# Fitting an antibody to an arginine-lined patch on a Streptomyces primase/helicase

The target was a DNA primase/helicase from Streptomyces, belonging to a class of enzymes that unwind DNA and lay down primers for its copying. The sequence used may be only one domain of it.

Target sequence: MGRFVSEVCALGPALRAEQTRLHAAYREWCRAEGVHPVSSRALAARIRETVGLASPKAMVLSRQRTYYPGIGLPAAGEAA

The binder was an antibody Fv, a heavy and a light variable domain, 225 residues in all. Residues in each chain are numbered sequentially.

Starting design: VH: QVQLQQWGAGLLKPSETLSLTCGVYGESIRYNTLSWVRQPPGKRLEWIGEIKGGGSTNYHPSLKSRVTISLDMSKNQFSLNLTSVTAADTAVYFCAREDSGTGMALSPWGQGTLVTVSS VL: DIQMTQSPSFVSASVGDRVTITCRASQGVGNLLAWYQQKPGKAPKLVIYAAKYLHSGVPSRFSGSGSGTEFTLTISSLQPEDFATYYCQHELTIISFGQGTKLEIK

A model of the two together, with the target as the first chain:
């Protein structure tokens, strides 16, 4: 999981990542790397720890979606 | 570089269904949030709604009864259907993507399609 | 619904001028606010996100400030390519835009 953050994600106060999108990117990365994924709960706890969130209530709500503050995904993705 | 290109019929009669398609190039839509926004001539931008790669949608309440946004994963495209159009639906329609680098706001946008509903 | 009101509606200014545009939300939106630049016949371009951060490739003469209900976009020294219409946008509940501020050459 630490490799996913270092290889795929960016950290910074200007960034946010939607929770379901970040978790989906993690699971895709695990499949590509042959890594067995941790649970969604474990991933969420690790991401909050990484970005320094004290509680789940510190998540950002926007348009009925939940975002991790302080972490982002780069624009790069699979071509169609 | 992610690019959005859009197409669809630009001239409609009242009561017809507006149908537009947006292709996403350089990135899979699987993990995106994708929006349609319109701009009536000389007026402000109006957000229509959004769809996530998993298919969940969120529509502007004033349009919700007439709007459907859909994905086509095999073509890496998403579409807008707006039923029962009137002259009030005349606008330039844009597709746009939630900026994946920042996780908020919209970037990039499609080139825009003028849709005119005849009176 | 959260209403976004921009002021002024238009600005007439010269190259090199400092310009400030204000956006007011009818309810607090935290920092969930963006600014866009739009030229005639073109799609909007993102300038500022999260109230104060420059989008990639945006010149440093652009800056944003504010939180809650009142926000500003400042261009410190206008360039010819900056004459456009500027929109603020919140994304707290839905996405909603201000009415725009047209920046014209004097």
């Amino acid at each position: 999981m630490g490799r996913f953050v270092s290889e795929v994600c960016a950290l910074g106060p200007a960034l946010r990542a939607e929770q379901t999108r970040l978790h989906a990117a993690y699971r895709e990365w695990c499949r590509a790397e042959g890594v067995h994924p941790v649970s969604s709960r474990a991933l969420a706890a690790r991401i909050r720890e990484t970005v320094g969130l004290a509680s789940p209530k510190a998540m950002v709500l926007s348009r009925q979606r939940t975002y991790y503050p302080g972490i982002g995904l780069p624009a790069a993705g699979e071509a169609a | 570089q992610v690019q959005l290109q859009q197409w669809g019929a630009g001239l409609l009669k009242p009561s017809e269904t507006l149908s537009l398609t947006c292709g996403v190039y350089g990135e899979s839509i699987r993990y995106n949030t994708l929006s349609w926004v319109r701009q009536p001539p000389g007026k402000r931008l109006e957000w229509i709604g959004e769809i996530k790669g998993g298919g969940s949608t969120n529509y502007h309440p004033s349009l919700k009864s007439r709007v459907t946004i859909s994905l086509d994963m095999s073509k890496n495209q998403f579409s807008l259907n707006l039923t029962s159009v009137t002259a009030a639906d005349t606008a330039v329609y844009f597709c746009a993507r939630e900026d994946s680098g920042t996780g908020m706001a919209l970037s990039p946008w499609g080139q825009g399609t003028l849709v005119t509903v005849s009176s | 619904d959260i209403q976004m009101t921009q002021s002024p509606s238009f600005v007439s200014a010269s190259v090199g001028d400092r310009v400030t545009i204000t956006c007011r939300a009818s309810q607090g939106v935290g920092n969930l606010l963006a600014w866009y630049q739009q030229k005639p016949g073109k799609a909007p371009k993102l300038v500022i996100y999260a109230a104060k951060y420059l989008h990639s490739g945006v010149p440093s003469r652009f800056s944003g400030s504010g939180s809650g209900t009142e926000f500003t976009l400042t261009i410190s020294s206008l360039q010819p390519e900056d004459f456009a219409t500027y929109y603020c946008q919140h994304e707290l509940t839905i996405i909603s835009f201000g009415q725009g501020t047209k920046l014209e050459i004097k």

The site on the target combined two kinds of surface. Arg16, Arg21, Arg63 and Arg65 made much of it positively charged, with Glu18 and Glu28 as acidic exceptions. Beside them lay small or apolar loop residues, including Ala10, Pro13, Ala14, Leu15, Leu73, Pro74 and Ala75. In the starting model, heavy Glu50 and Glu98 and light Glu91 paired with the arginines, while light Tyr49 and Tyr53 rested on Ala14.

Every structure here was modeled and every effect on binding was estimated from such models; none has been tested at the bench. Each candidate below was built on the best design so far, called the parent, and replaced it only if it was predicted to bind better.

## 1. Light p.Leu92Gly

Due to light p.Leu92Gly, the interaction was predicted to be severely undermined, and the parent stayed as it was. Leu92 sat in CDR-L3, where its backbone shared a hydrogen bond with the backbone of target Arg63. With glycine, the model gave no trustworthy placement of the residue against the target, so there were no new contacts to compare. One possible reason is that glycine, having no side chain, left this stretch of the loop too flexible.

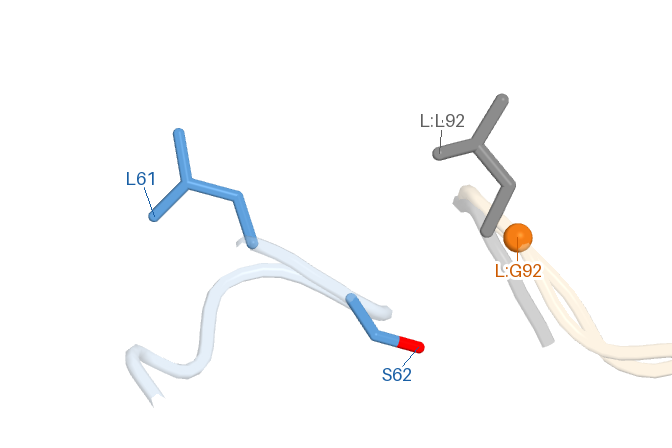
Light p.Leu92Gly beside target residues Leu61 and Ser62, with the old side chain in gray, the new residue in orange and the target in blue. In every panel, a dashed line is a polar contact in that particular model; only those that persist from model to model count as bonds in the text.

## 2. Light p.Leu92Lys

Light p.Leu92Lys in the binder: likely a better binder than the parent. The edit was carried forward. Lys92 kept the backbone-to-backbone hydrogen bond with target Arg63 that Leu92 had made. Its long, positively charged side chain had no listed contact of its own, which is unsurprising so near an arginine. Elsewhere, light Tyr53 in CDR-L2 now also packed against target Pro13. That contact may have helped, but the model does not show clearly why lysine was favored over leucine.

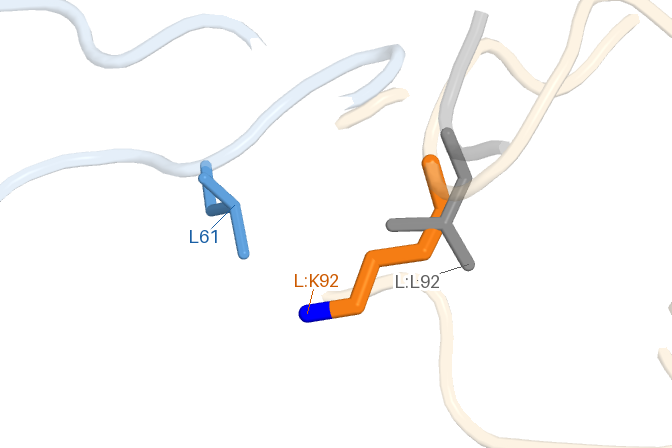
Light p.Leu92Lys shown with target residue Leu61.

## 3. Heavy p.Tyr31Leu

Here's the takeaway for heavy p.Tyr31Leu: binding was predicted to improve, and the edit joined the parent. Tyr31 was in CDR-H1, facing the target helix that carries Arg21. Its backbone hydrogen-bonded to Arg21 and its ring lay against the same residue. Leu31 kept the backbone bond, but its smaller, aliphatic side chain no longer showed the packing on Arg21 in this model. On paper that is a loss, so the listed contacts do not explain the gain.

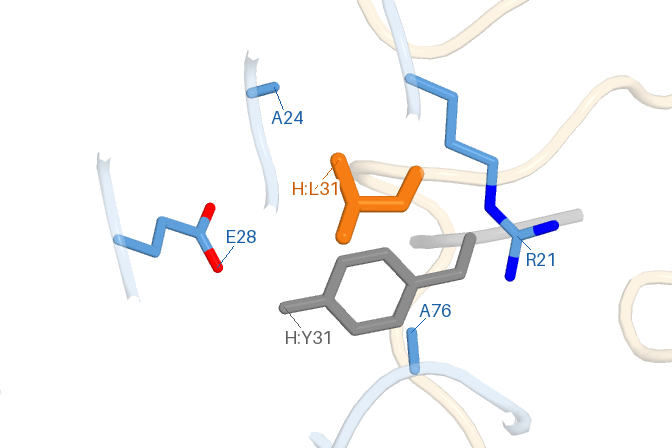
Heavy p.Tyr31Leu near target residues Arg21, Ala24, Glu28 and Ala76.

## 4. Heavy p.Thr102Asp

Against the parent, heavy p.Thr102Asp likely lost on binding, and by a wide margin; it was not kept. Thr102, in CDR-H3, had packed on target Leu15 and shared a backbone-to-backbone hydrogen bond with Arg16. Asp102 lost both, keeping only slight contact with Ala14 and Leu15. Heavy Arg30 also lost its salt bridge with Glu28, and heavy Lys52 and Asn58 each lost a hydrogen bond. New contacts from heavy Thr33 and Glu98 to Arg65 evidently did not compensate. A likely factor is that a charged side chain was poorly suited to the apolar surface of Leu15.

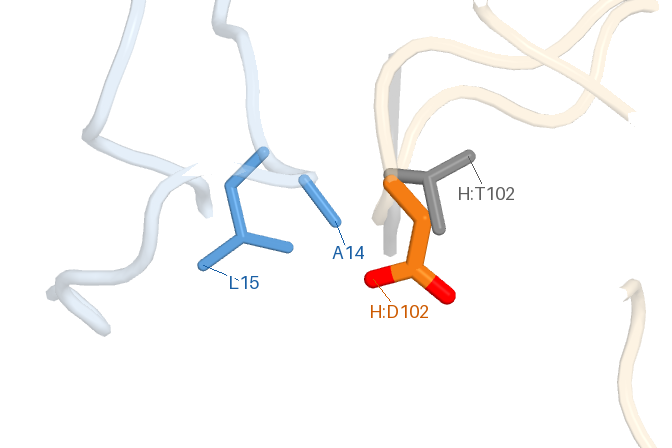
Heavy p.Thr102Asp next to target residues Ala14 and Leu15.

## 5. Heavy p.Gly101Asp

Due to heavy p.Gly101Asp, the interaction was predicted to be essentially undisturbed, and the parent was retained. Gly101, also in CDR-H3, had only marginal contact with target Leu15, Gly72 and Leu73. Asp101 reached a little further and packed on Pro74, while light Glu91 gained packing on Arg63. The extra contact brought no clear predicted benefit, perhaps because a charged group gains little from lying against proline.

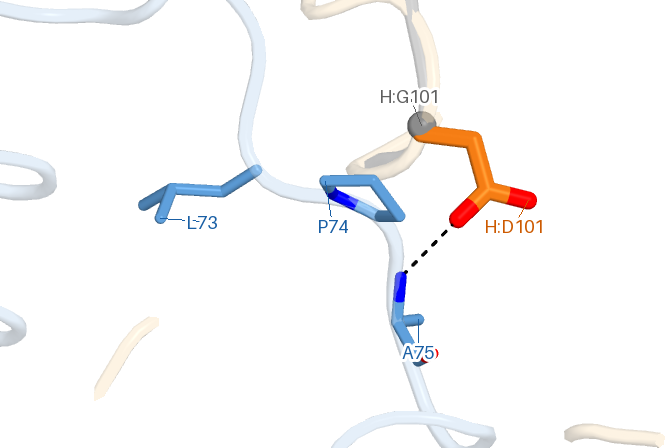
Heavy p.Gly101Asp with target residues Leu73, Pro74 and Ala75.

## 6. Light p.Glu91His

Light p.Glu91His in the binder: likely a poorer binder than the parent, which therefore stood. Glu91, in CDR-L3, had formed a salt bridge with target Arg63 while its backbone hydrogen-bonded to Ser62. His91 kept the backbone bond but not the salt bridge. Other contacts were reshuffled: heavy Glu27 and Asn32 gained bonds to Arg21, while heavy Thr102 lost its backbone pairing with Arg16. The simplest inference is that removing a negative charge opposite an arginine cost more than the new contacts returned.

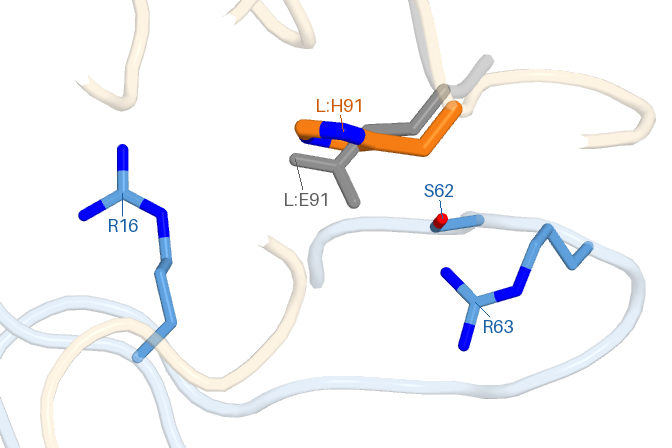
Light p.Glu91His facing target residues Arg16, Ser62 and Arg63.

## 7. Heavy p.Glu50Asp

Here's the takeaway for heavy p.Glu50Asp: binding was predicted to deteriorate, so the edit was dropped. Glu50, in CDR-H2, had bridged two target arginines, with salt bridges to Arg63 and Arg65 and packing on Arg63. Asp50 carried the same charge on a shorter side chain, and kept only the salt bridge to Arg65. Light Tyr49 also lost its hydrogen bond to the backbone of Ala14, though light Glu91 gained contacts with Arg63. The shorter reach probably accounts for at least part of the decline.

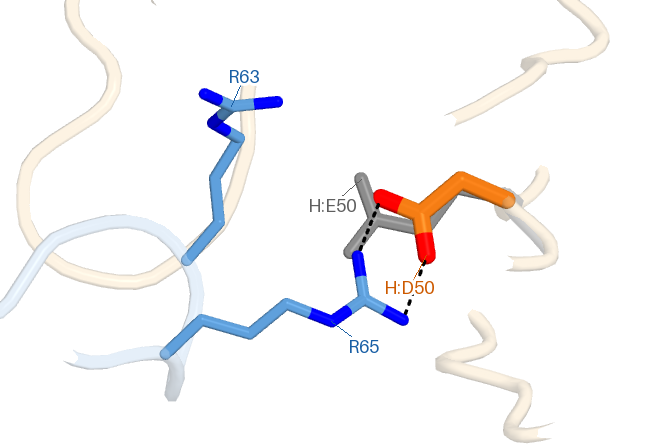
Heavy p.Glu50Asp between target residues Arg63 and Arg65.

## 8. Heavy p.Gly101Glu with light p.Lys92Gly

Against the parent, heavy p.Gly101Glu together with light p.Lys92Gly likely lost on binding by a wide margin, and neither was kept. Glu101 made only faint contact with target Leu15, Arg16 and Leu73, little more than glycine had. Gly92 still shared its backbone hydrogen bond with Arg63. The losses appeared elsewhere: heavy Lys52 to Thr20, the backbone of heavy Ser100 to Arg21, and the backbone pairing of heavy Thr102 with Arg16. Glycine at light 92 had also fared badly when tried alone in place of leucine, but this pair cannot show how the blame was shared.

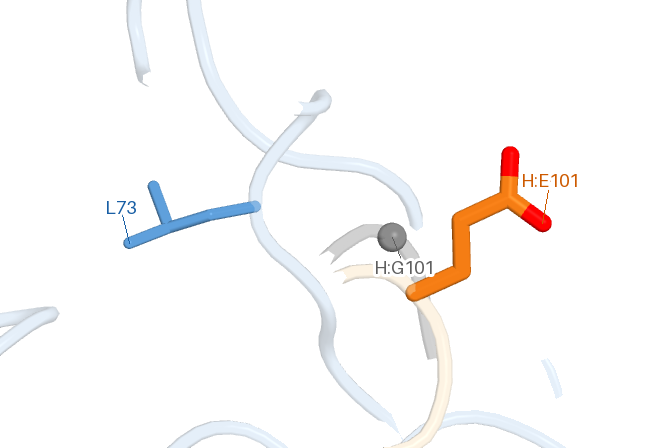
Heavy p.Gly101Glu near target residue Leu73.

## 9. Heavy p.Glu98Asp

Due to heavy p.Glu98Asp, the interaction was predicted to be undermined, and the parent remained. Glu98, in CDR-H3, had combined a salt bridge to target Arg63 with a hydrogen bond to, and packing on, Tyr67. Asp98 kept the salt bridge but lost both contacts with Tyr67. Heavy Glu50, Asn58 and Ser100 each lost a contact as well, against gains by heavy Thr33 and light Glu91. Since the charge was unchanged, the shorter side chain is the likeliest reason Tyr67 was given up.

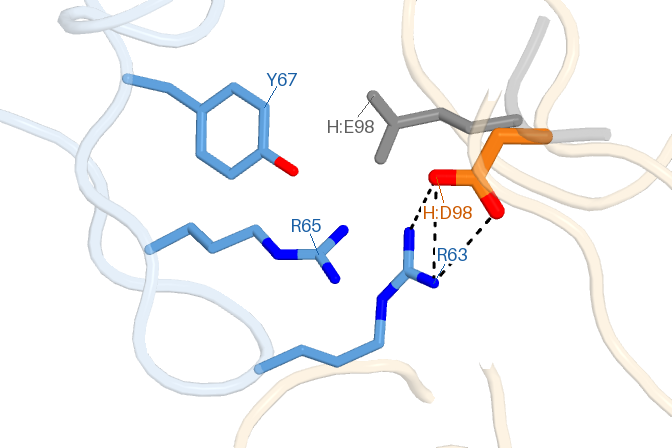
Heavy p.Glu98Asp with target residues Arg63, Arg65 and Tyr67.

## 10. Heavy p.Thr102Pro

Heavy p.Thr102Pro in the binder: likely a far poorer binder than the parent, so it was not adopted. Unlike aspartate at this position, Pro102 kept the backbone-to-backbone hydrogen bond with target Arg16. What it shared with aspartate was the loss of threonine's packing on Leu15. Heavy Met104 stopped packing on Leu15 too, and light Tyr49 lost its bond to the backbone of Ala14. Proline's rigid ring may have forced the loop to adjust, though that is only an inference.

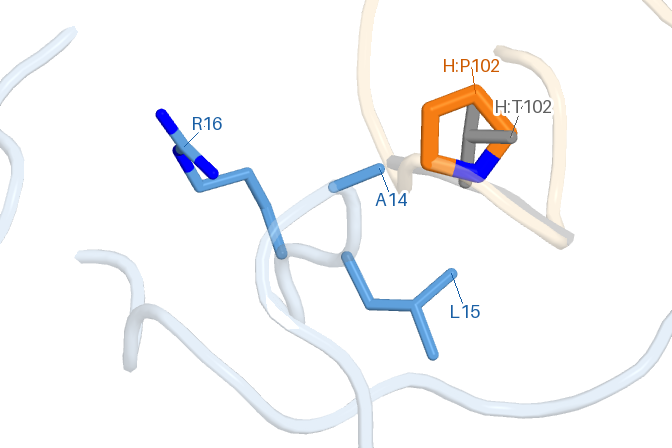
Heavy p.Thr102Pro beside target residues Ala14, Leu15 and Arg16.

## 11. Heavy p.Gly103Arg

Here's the takeaway for heavy p.Gly103Arg: binding was predicted to hold about steady, and the parent was left unchanged. Gly103, in CDR-H3, had made only slight contact with target Arg16 and Tyr67. Arg103 gained a backbone pairing with Arg16 and a salt bridge with Glu78, a match of opposite charges. The binder also shifted on the target. Heavy Ser100, Gly101 and Thr102 found new hydrogen bonds, but heavy Arg30 lost its salt bridge with Glu28 and Met104 its packing on Leu15. Gains and losses may simply have offset each other.

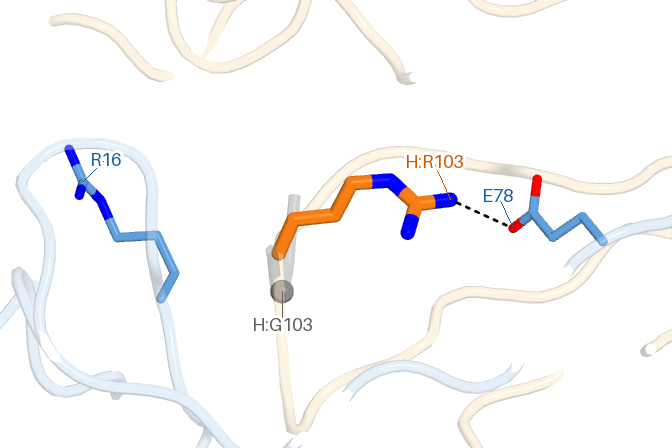
Heavy p.Gly103Arg with target residues Arg16 and Glu78.

## 12. Light p.Thr93Gln

Against the parent, light p.Thr93Gln likely lost on binding, and it was set aside. Thr93, in CDR-L3, only grazed target Arg63, and the longer, still uncharged Gln93 did no more. The one change listed was a gain, light Glu91 packing on Arg63. The contacts therefore leave the predicted decline unexplained.

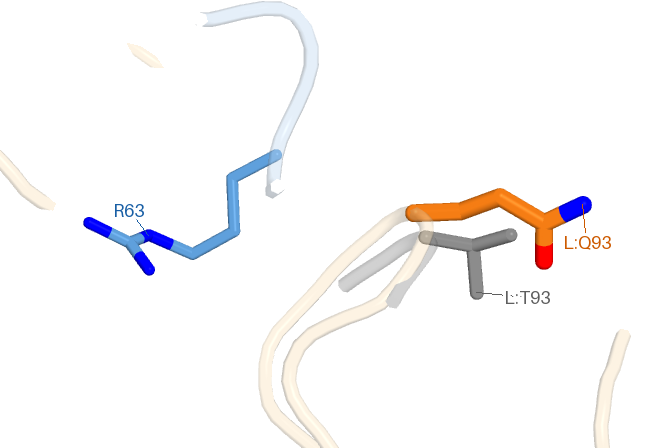
Light p.Thr93Gln near target residue Arg63.

## 13. Heavy p.Ser100Arg

Due to heavy p.Ser100Arg, the interaction was predicted to be largely undisturbed, and the parent was kept. Ser100, in CDR-H3, had used its backbone to hydrogen-bond to target Arg21. Arg100 gave that up, but its long side chain hydrogen-bonded to the backbone of Leu73 and packed on Pro74 and Ala75. Heavy Glu98 gained a salt bridge with Arg16, while light Tyr53 lost its packing on Pro13. One set of contacts seems to have been exchanged for another of similar worth.

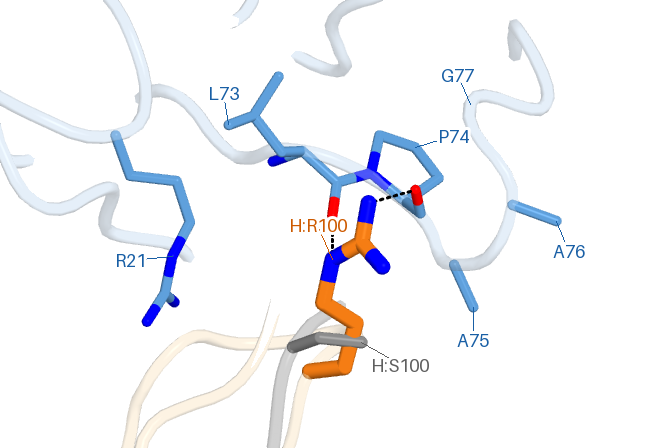
Heavy p.Ser100Arg around target residues Arg21, Leu73, Pro74, Ala75, Ala76 and Gly77.

## 14. Light p.Leu32Trp

Light p.Leu32Trp in the binder: likely a far poorer binder than the parent, which stayed in place. Leu32, in CDR-L1, touched target Arg16, Val60, Leu61 and Ser62 only lightly. With tryptophan, the model could not settle on a reliable position, so no replacement contacts can be described. Tryptophan is much bulkier than leucine, and the space here may not have accommodated it.

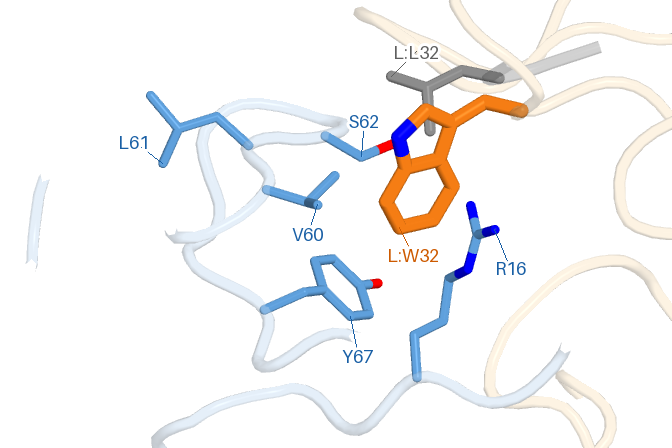
Light p.Leu32Trp near target residues Arg16, Val60, Leu61, Ser62 and Tyr67.

## 15. Heavy p.Gly101Phe with heavy p.Met104Ser

Here's the takeaway for heavy p.Gly101Phe together with heavy p.Met104Ser: binding was predicted to improve, and both edits were carried forward. In CDR-H3, Gly101 had scarcely met the target, whereas Phe101 packed on Ala10, Leu15 and Pro74. Met104 had packed on Leu15 and Arg16; Ser104 instead hydrogen-bonded to Arg16. Light Tyr49 lost its bond to the backbone of Ala14. An aromatic ring on an apolar patch and a polar group beside an arginine are both sensible matches, but the edits were never separated, so neither can claim the gain.

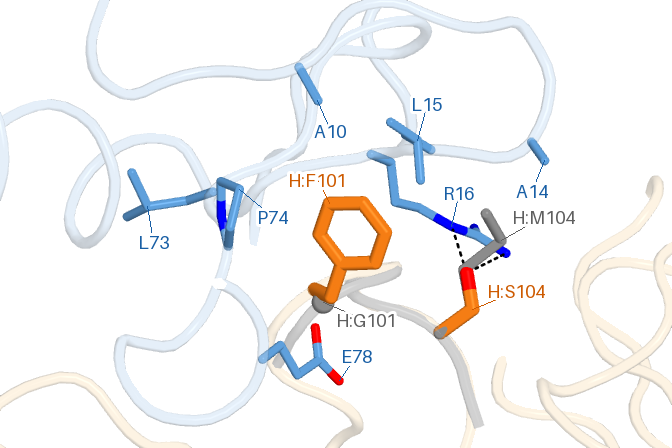
Heavy p.Gly101Phe and p.Met104Ser among target residues Ala10, Ala14, Leu15, Arg16, Leu73, Pro74 and Glu78.

## The final design

The last parent was the best design overall, and was predicted to bind far better than the start. It carried heavy Leu31, Phe101 and Ser104 and light Lys92.

Final design: VH: QVQLQQWGAGLLKPSETLSLTCGVYGESIRLNTLSWVRQPPGKRLEWIGEIKGGGSTNYHPSLKSRVTISLDMSKNQFSLNLTSVTAADTAVYFCAREDSFTGSALSPWGQGTLVTVSS VL: DIQMTQSPSFVSASVGDRVTITCRASQGVGNLLAWYQQKPGKAPKLVIYAAKYLHSGVPSRFSGSGSGTEFTLTISSLQPEDFATYYCQHEKTIISFGQGTKLEIK

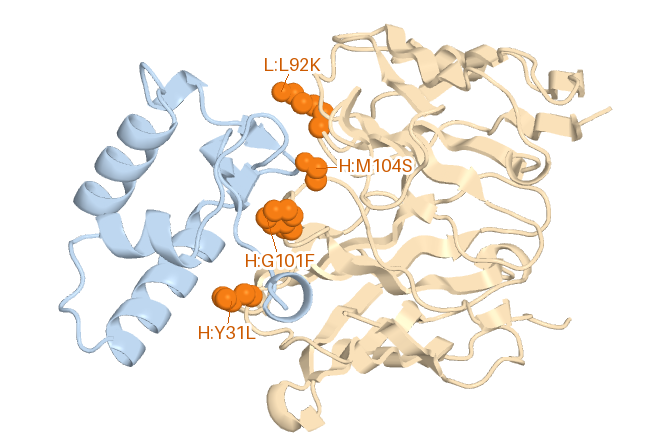
The whole final complex, with the target in pale blue, the binder in pale orange and the side chains that differ from the start as orange spheres.

## What this target wants from a binder

The predictions favor acidic side chains of full glutamate length opposite the arginines. Heavy Glu50 served Arg63 and Arg65, heavy Glu98 served Arg63 and Tyr67, and light Glu91 served Arg63 and, in the final model, Arg16. Shortening either heavy glutamate, or replacing the light one with histidine, was predicted to weaken binding.

Near Leu15, they favor keeping heavy Thr102, since both aspartate and proline did far worse there. At heavy 101, aspartate changed little, while phenylalanine came with a gain that it shares with Ser104. Glutamate there was tried only alongside a glycine at light 92, so its own effect is unknown.

Heavy 31 favored leucine over tyrosine, and light 92 favored lysine over leucine, though the contacts explain neither well. Glycine at light 92 is best avoided, as is tryptophan at light 32; glutamine at light 93 also looked unfavorable. Heavy 100 and 103 appeared more tolerant, each accepting arginine with little predicted change.